Our target is an ASCH domain protein from Bacilli, and the sequence we work with may be just one domain of it. The site is a stretch of beta strands carrying aromatic and aliphatic side chains, bordered by a helix and by loops rich in charged residues.

Here is the target: MNERKTHELKILPEYFTAVASGIKRFEIRKNDRGYNVGDILRLNEYENGKYTGNVHVVEITYITDYAQQDNFVVLGIK

And here is the starting design, an 80-residue minibinder: NEELIAELEEILKELEELAKDPKDPKKGFYAAMELFNAIMDAAQDPELSKKEKKKFNKLLVRIAKVYLALGGGSSDDDDQ

Modelled complex:
Amino acid sequence: MNERKTHELKILPEYFTAVASGIKRFEIRKNDRGYNVGDILRLNEYENGKYTGNVHVVEITYITDYAQQDNFVVLGIK
Amino acid sequence: NEELIAELEEILKELEELAKDPKDPKKGFYAAMELFNAIMDAAQDPELSKKEKKKFNKLLVRIAKVYLALGGGSSDDDDQ
């Protein structure tokens, strides 16, 4: 019934490398997709209008509002 | 843990100042990532009081603004 969702997101190479190495354990995204703790993010590396073919998969561990006026969320990821 | 909050806030103030006039935003950018991670980890400690959780959440909002000001981001997305 309530299934874990997988979200496909684009990520620039510098941030992709940082997430894949563990140095970046968060994402700031527009809150337009209904993120929930436990959801999966497929971070698709994307540069110059094209996907590079590299993907990194993480799980949302924490969610908080970034700012009331901007409709963004801060996602903790592992 | 008031000492941890004070330490994190002190570092955050330094990065906020850097974000106002960044000569080398990449240096501040990685420091902002490290601080972001530390605040995020601390905010997830199940032994925190309600007051401590509120303080960490406010720090998370502040570091998110610094990170974005230093050129970090939700990437190139208008893919909403």
């Amino acid at each position: 019934m309530n299934e874990r969702k997988t979200h496909e997101l684009k990520i620039l190479p510098e941030y992709f490398t940082a997430v894949a190495s563990g140095i970046k354990r968060f994402e700031i995204r527009k809150n337009d997709r209904g993120y929930n703790v436990g959801d999966i993010l497929r971070l698709n590396e994307y540069e110059n209008g094209k996907y590079t073919g590299n993907v990194h998969v993480v799980e949302i561990t924490y969610i908080t509002d970034y700012a009331q006026q901007d409709n963004f969320v801060v996602l903790g990821i592992k | 843990n008031e000492e941890l909050i004070a330490e994190l806030e002190e570092i955050l103030k330094e990065l906020e100042e850097l974000a106002k006039d960044p000569k080398d935003p990449k240096k501040g950018f990685y420091a902002a990532m490290e601080l972001f991670n530390a605040i995020m980890d601390a905010a997830q400690d199940p032994e925190l009081s309600k007051k401590e959780k509120k303080k960490f959440n406010k720090l998370l909002v502040r570091i998110a603004k610094v990170y974005l000001a230093l050129g970090g981001g939700s990437s190139d997305d208008d893919d909403q």

Every structure and outcome that follows is a computed prediction, and none comes from an experiment.

The binder meets the site mainly through its second and third helices. On helix 2, its Met33, Phe36 and Met40 lie against the target's strands, while Asn37 and Asp41 make polar contacts with a target loop. On helix 3, its Asn57 hydrogen bonds to target Tyr62, and its Tyr67 and Leu68 rest on target Ile28. Every change is made in the binder, and each variant is built on and compared with the best design so far, which we call the incumbent.

We begin with p.Asn37Leu/p.Gln80Tyr, which is predicted to bind far worse. Binder Asn37 hydrogen bonds to the backbone of target Ile23 and Arg25, something a leucine side chain cannot do. Gln80, at the binder's very end, only grazes target Asp32. The variant cannot be placed reliably on the target, so we have no new contacts to read. The missing amide is the natural suspect, but the changes come together.

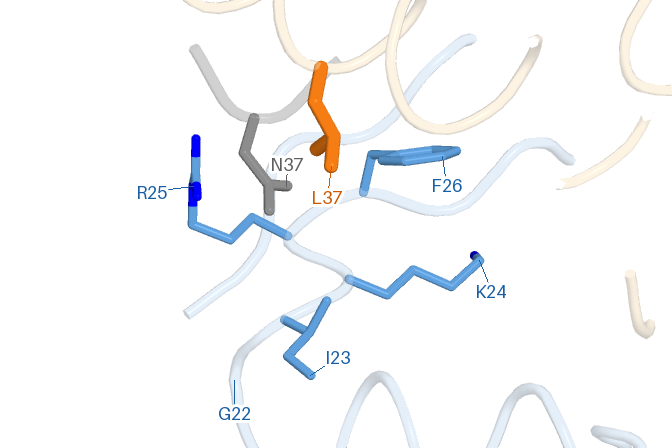
Here is p.Asn37Leu, with the old side chain in gray, the new one in orange, and target residues Gly22 through Phe26 in blue. Throughout, dashed lines are the polar contacts of just the one model drawn; a bond that most other predictions lack is treated as absent in the text.

The pair p.Asn37Asp/p.Asp76Leu is predicted to impair binding severely, and again no trustworthy complex emerges. Aspartate has asparagine's shape, but it is charged and cannot donate a hydrogen bond to a backbone carbonyl. Asp76, in the binder's tail, has only a glancing contact with target Lys10 beforehand. Suspicion falls on position 37, still without proof.

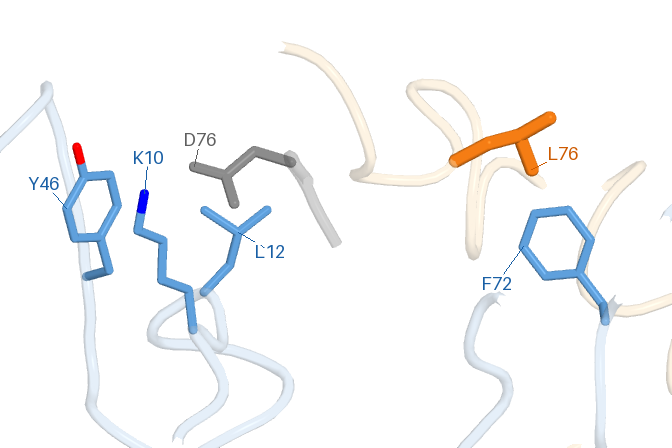
With the variant laid onto the earlier design's pose, we see p.Asp76Leu and target Lys10, Leu12, Tyr46 and Phe72.

On helix 3, p.Asn57Met is inferior by the score. Methionine still leans on target Tyr62, but the asparagine's hydrogen bond to it is gone, and a new contact between binder Met40 and target Phe26 does not compensate. This spot seems to prefer a polar partner for the tyrosine.

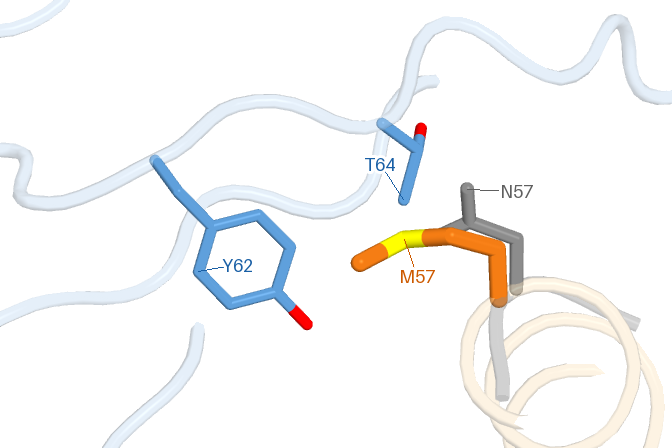
This view shows p.Asn57Met beside target Tyr62 and Thr64.

With p.Tyr67Phe, the design is predicted to bind worse. Only a hydroxyl is removed from helix 3, and the ring still lies against target Lys24, Phe26 and Ile28. The losses are elsewhere: binder Lys26 and Tyr30 give up their salt bridge and hydrogen bond to target Glu14, and binder Phe36 leaves target Ile28. Perhaps the hydroxyl helps seat the binder, but the local contacts do not explain the result.

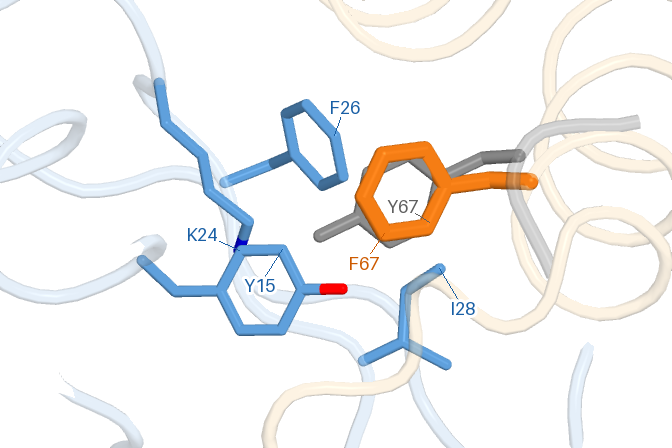
Target Tyr15, Lys24, Phe26 and Ile28 are drawn around p.Tyr67Phe.

Next comes p.Met40Phe/p.Tyr67Phe, predicted to impair binding. On helix 2, Met40 touches target Tyr62 and Gly76, whereas phenylalanine keeps only Tyr62. The ring at binder position 67 holds on to target Phe26 and Ile28 but loses Lys24. The whole binder shifts, and its Asn37 no longer bonds to the backbone of target Arg25. We cannot tell how much each change contributes.

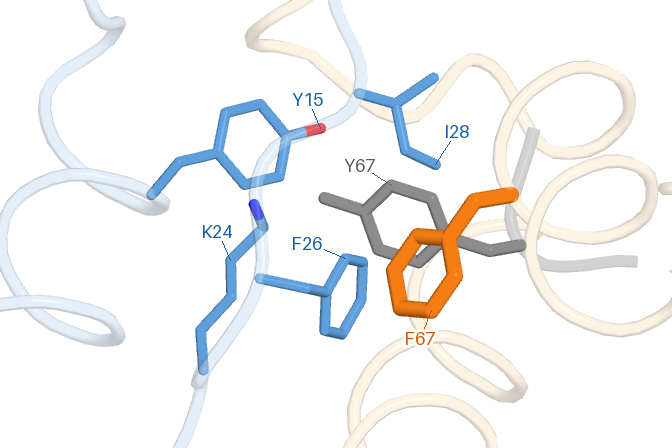
The p.Tyr67Phe change of this pair appears with target Tyr15, Lys24, Phe26 and Ile28.

Now take p.Asn57Asp, which is predicted to bind better. Aspartate keeps the hydrogen bond to target Tyr62, settles against target Thr64, and adds a hydrogen bond to the backbone of target Asp65. A carboxylate is a good acceptor, which would explain why it suits a place where methionine does not. The gains apparently outweigh both the nearby negative charge of that same Asp65 and the loss of the bond between binder Tyr30 and target Glu14. This variant becomes the incumbent, and Asp57 is carried forward.

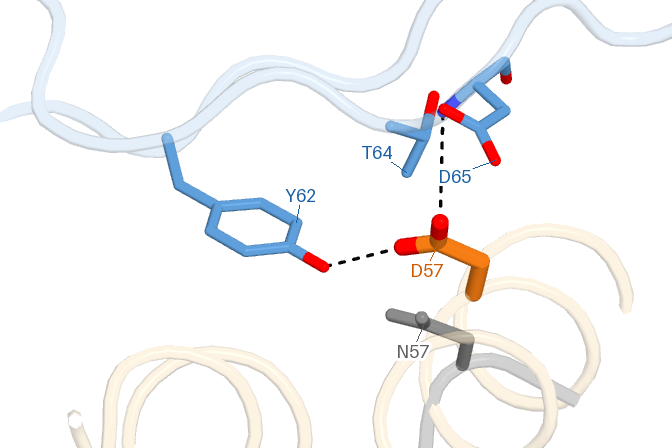
Here p.Asn57Asp is shown with target Tyr62, Thr64 and Asp65.

In the loop after helix 3, p.Gly72Leu is predicted to bind worse. Either residue merely brushes target Tyr15, but with leucine the binder's flanking Gly71 and Gly73 lose their backbone hydrogen bonds to that tyrosine. Helix 3 picks up contacts with target Tyr66 and Phe72, to no net benefit. Glycine's flexibility probably lets the loop turn its backbone toward the target.

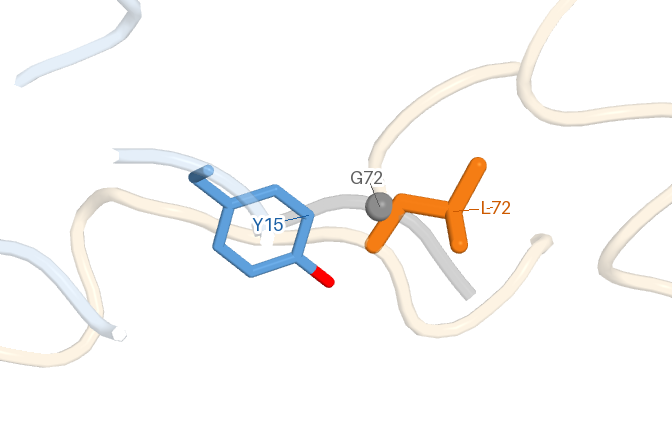
We see p.Gly72Leu next to target Tyr15.

The variant p.Ala64Trp/p.Gly72His is inferior to the incumbent by the score. On helix 3, Ala64 touches target Ile28, and tryptophan extends that to target Ala67, Phe72 and Val74. Histidine, like the glycine before it, hardly reaches target Tyr15. Despite some gains on helix 2, binder Ala43 leaves target Tyr62, and the hydrogen bonds from binder Gln44 to target Thr61 and from binder Asp57 to target Tyr62 disappear. Added bulk may buy local contact at the expense of the wider fit, though either change could be responsible.

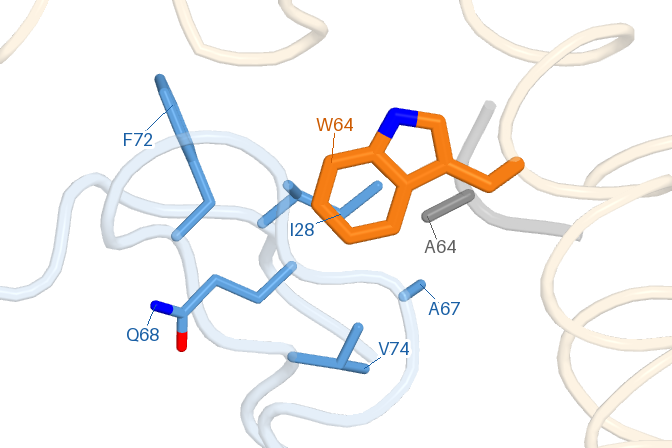
This is p.Ala64Trp among target Ile28, Ala67, Gln68, Phe72 and Val74.

With p.Tyr67Asp, binding is predicted to be much worse. Aspartate stays against target Phe26 and Ile28 but loses Lys24, and the hydrogen bonds from binder Asn37 to target Arg25 and from binder Gln44 to target Thr61 also go. Putting a charge on a hydrophobic patch is likely to be costly, since it sheds water without finding a partner. That fits the milder penalty for phenylalanine, which at least keeps the ring.

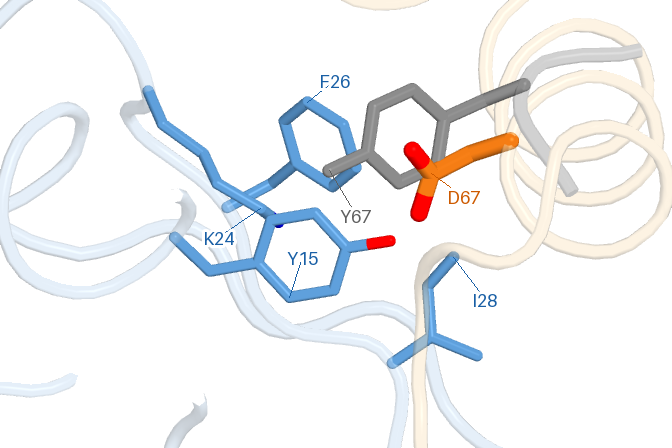
The close-up shows p.Tyr67Asp with target Tyr15, Lys24, Phe26 and Ile28.

Back on helix 2, p.Ala43Phe is predicted to impair binding. Both side chains rest on target Tyr62, so the larger one finds no new partner. Meanwhile binder Phe36 trades target Ile28 for Arg25 and Gly76, binder Met40 leaves that glycine, and binder Asn37 loses its bond to the target's Arg25 backbone. The ring seems to nudge the helix out of place.

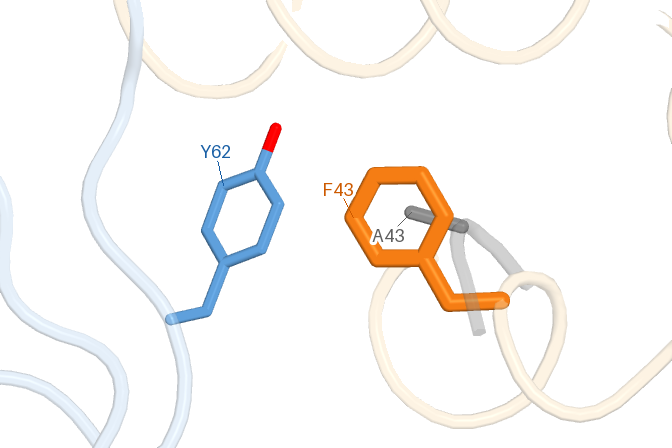
The old binder is laid onto the new pose to show p.Ala43Phe and target Tyr62.

Turning to p.Asp41Met/p.Leu68His, we get a design predicted to bind worse. On helix 2, Asp41 forms a salt bridge with target Arg25, which the neutral methionine only skims. On helix 3, Leu68 lies against target Ile28, while the more polar histidine finds no lasting contact. Each change removes a well-matched interaction, so both may contribute.

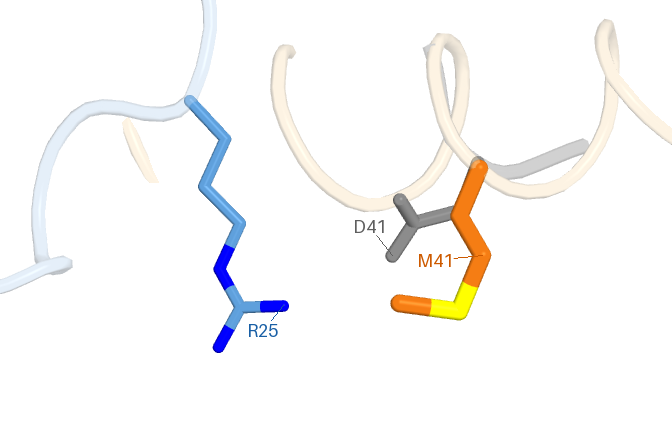
Here is p.Asp41Met alongside target Arg25.

The combination p.Leu60Glu/p.Leu68Met comes out inferior by the score. Leu60, on helix 3, covers target Tyr62 and Thr64; glutamate instead hydrogen bonds to that tyrosine and touches target Tyr66. Methionine at binder position 68 preserves the contact with target Ile28. Helix 2 gains contacts with target Glu14 and Phe26 but loses others with Thr61, Tyr62 and Gly76. A hydrogen bond may be a poor exchange for leucine's nonpolar cover, although neither change is tested alone.

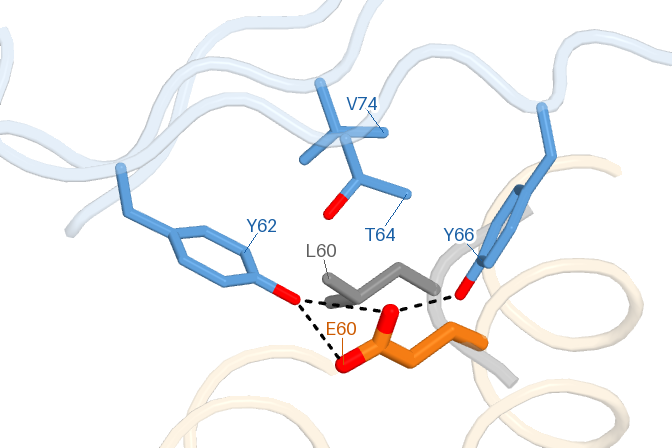
Target Tyr62, Thr64, Tyr66 and Val74 accompany p.Leu60Glu in this view.

The pair p.Phe36Leu/p.Ser75Leu is predicted to improve binding. Binder Phe36 spans target Phe26, Ile28 and Val74, and the smaller leucine keeps only Phe26. In the binder's tail, Ser75 has no stable partner, whereas leucine reaches target Ile28. Binder Asn37, Met40 and Lys53 also gain contacts, with target Phe26, Val74 and Tyr62 respectively. One reading is that helix 2 settles more comfortably while other side chains cover the surface the ring vacates. The credit belongs to the pair, and both changes join Asp57 in the new incumbent.

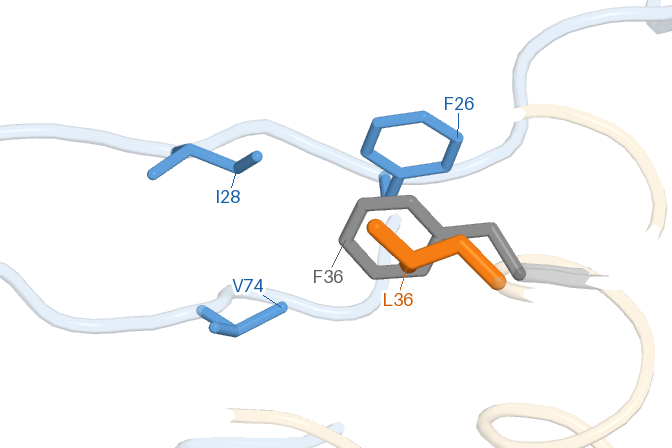
We see p.Phe36Leu with target Phe26, Ile28 and Val74.

On helix 3, p.Lys53Arg is predicted to leave binding about the same. Lysine lies against target Tyr62, arginine only grazes it, and binder Asp78 gains a contact with target Lys10. The position seems to tolerate either long, positive side chain. The incumbent keeps its lysine.

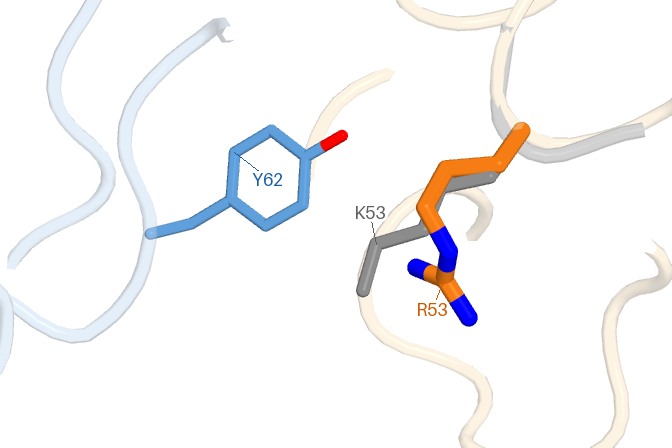
This view places p.Lys53Arg beside target Tyr62.

The single change p.Asn37Glu is far inferior by the score. Glutamate retains the packing against target Arg25 and Phe26 and the bond to the arginine's backbone, and it even adds a salt bridge to that residue. But the hydrogen bond to the backbone of target Ile23 is lost, as is the one from binder Gln44 to target Thr61. Taken with the leucine and aspartate variants, this suggests that the position needs a neutral amide able to donate a hydrogen bond, and that a salt bridge is no substitute.

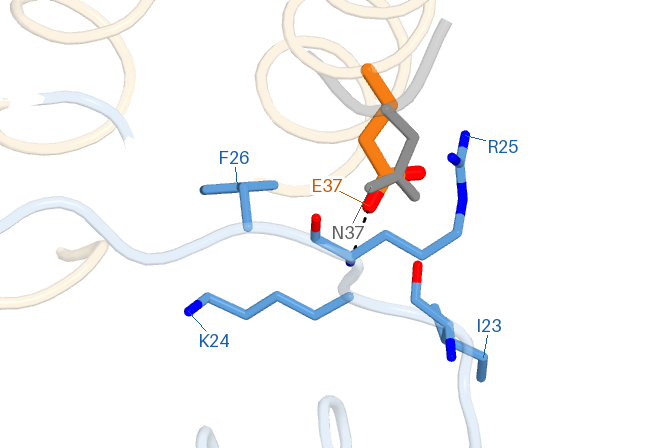
Here p.Asn37Glu appears with target Ile23, Lys24, Arg25 and Phe26.

With p.Met40Phe/p.Leu75Asp, the design is predicted to bind far worse. Binder Met40 now lies across target Tyr62, Val74, Leu75 and Gly76, and phenylalanine keeps all of these and adds target Phe26. In the tail, the binder's own Leu75 rests on target Ile28, while aspartate makes only faint contact with target Tyr15, Lys24 and Ile28. Binder Met33, Asn37 and Gln44 each lose some packing too. Either the rigid ring or the charge near a nonpolar surface could be to blame.

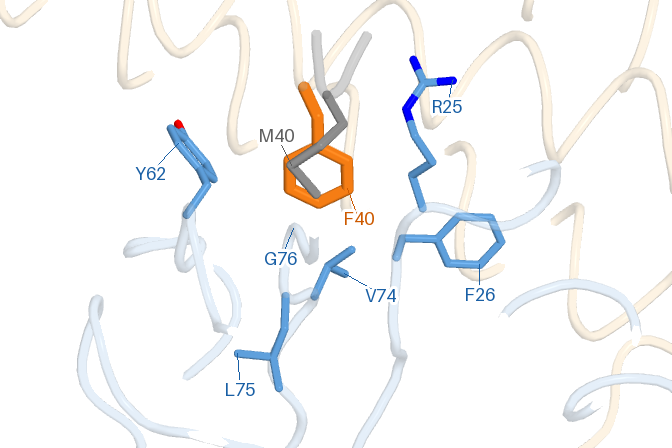
The p.Met40Phe change of this pair is drawn with target Arg25, Phe26, Tyr62, Val74, Leu75 and Gly76.

On its own, p.Met40Phe is predicted to impair binding greatly, so the ring is sufficient for a large loss in this incumbent. Again it keeps methionine's partners and adds target Phe26, while binder Asn37 loses its packing on that residue. New contacts from helix 3 and the tail do not rescue it. The contacts alone hardly explain so large a drop, but every variant with this change fares worse, and plausibly a flexible methionine fits where a rigid ring crowds its neighbors.

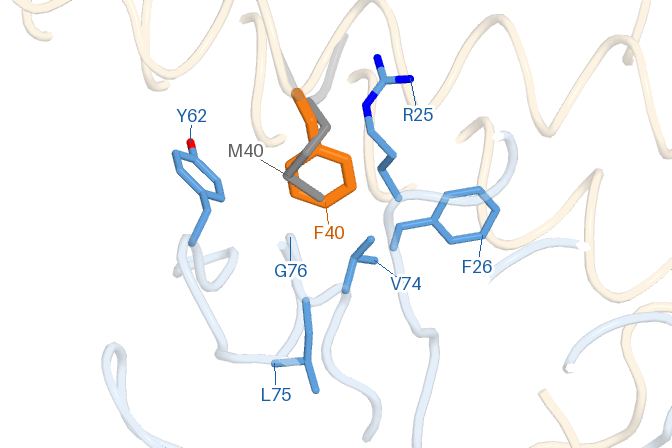
Here p.Met40Phe alone is shown among target Arg25, Phe26, Tyr62, Val74, Leu75 and Gly76.

The best design overall therefore carries p.Phe36Leu/p.Asn57Asp/p.Ser75Leu. It is predicted to bind far better than the starting design, and its interface is modelled with confidence.

Its sequence is: NEELIAELEEILKELEELAKDPKDPKKGFYAAMELLNAIMDAAQDPELSKKEKKKFDKLLVRIAKVYLALGGGSLDDDDQ

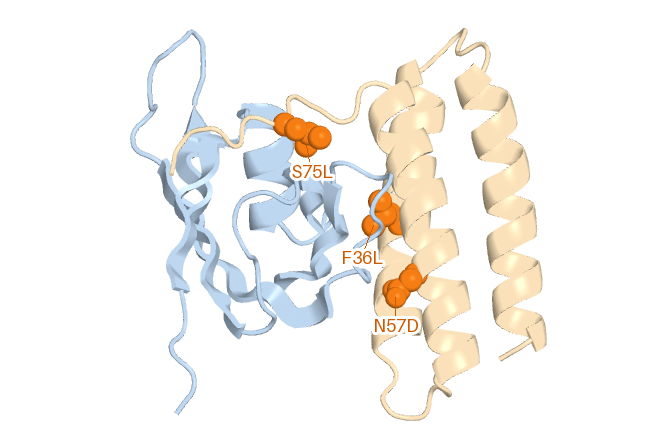
The whole final complex has the target in pale blue and the binder in pale orange, with side chains that differ from the start as orange spheres.

So what does this target want from a binder? At the center, the predictions favor nonpolar side chains of moderate size over the target's strands: binder Met33 and Leu36 on target Phe26, and a flexible Met40 reaching from target Tyr62 to Val74 and Gly76. Around target Ile28 they favor the binder's Tyr67, hydroxyl included, along with its Leu68 and Leu75, bearing in mind that the leucines at 36 and 75 are supported only as a pair.

Around that center, they favor precisely matched polar groups. Binder position 37 calls for asparagine, bonded to the backbone of target Ile23 and Arg25, and position 57 for a short acceptor, best of those tried an aspartate, facing target Tyr62 and the backbone of Asp65. The favored design also keeps binder Asp41 paired with target Arg25, binder Leu60 over target Tyr62, and a glycine-rich loop whose backbone bonds to target Tyr15.

The predictions disfavor phenylalanine at binder positions 40 and 43, a negative charge at 37 or 67, and a bulky residue in place of binder Gly72. Extra contacts at one residue do not by themselves mean better predicted binding here, particularly when the hydrogen bonds around it are lost in return.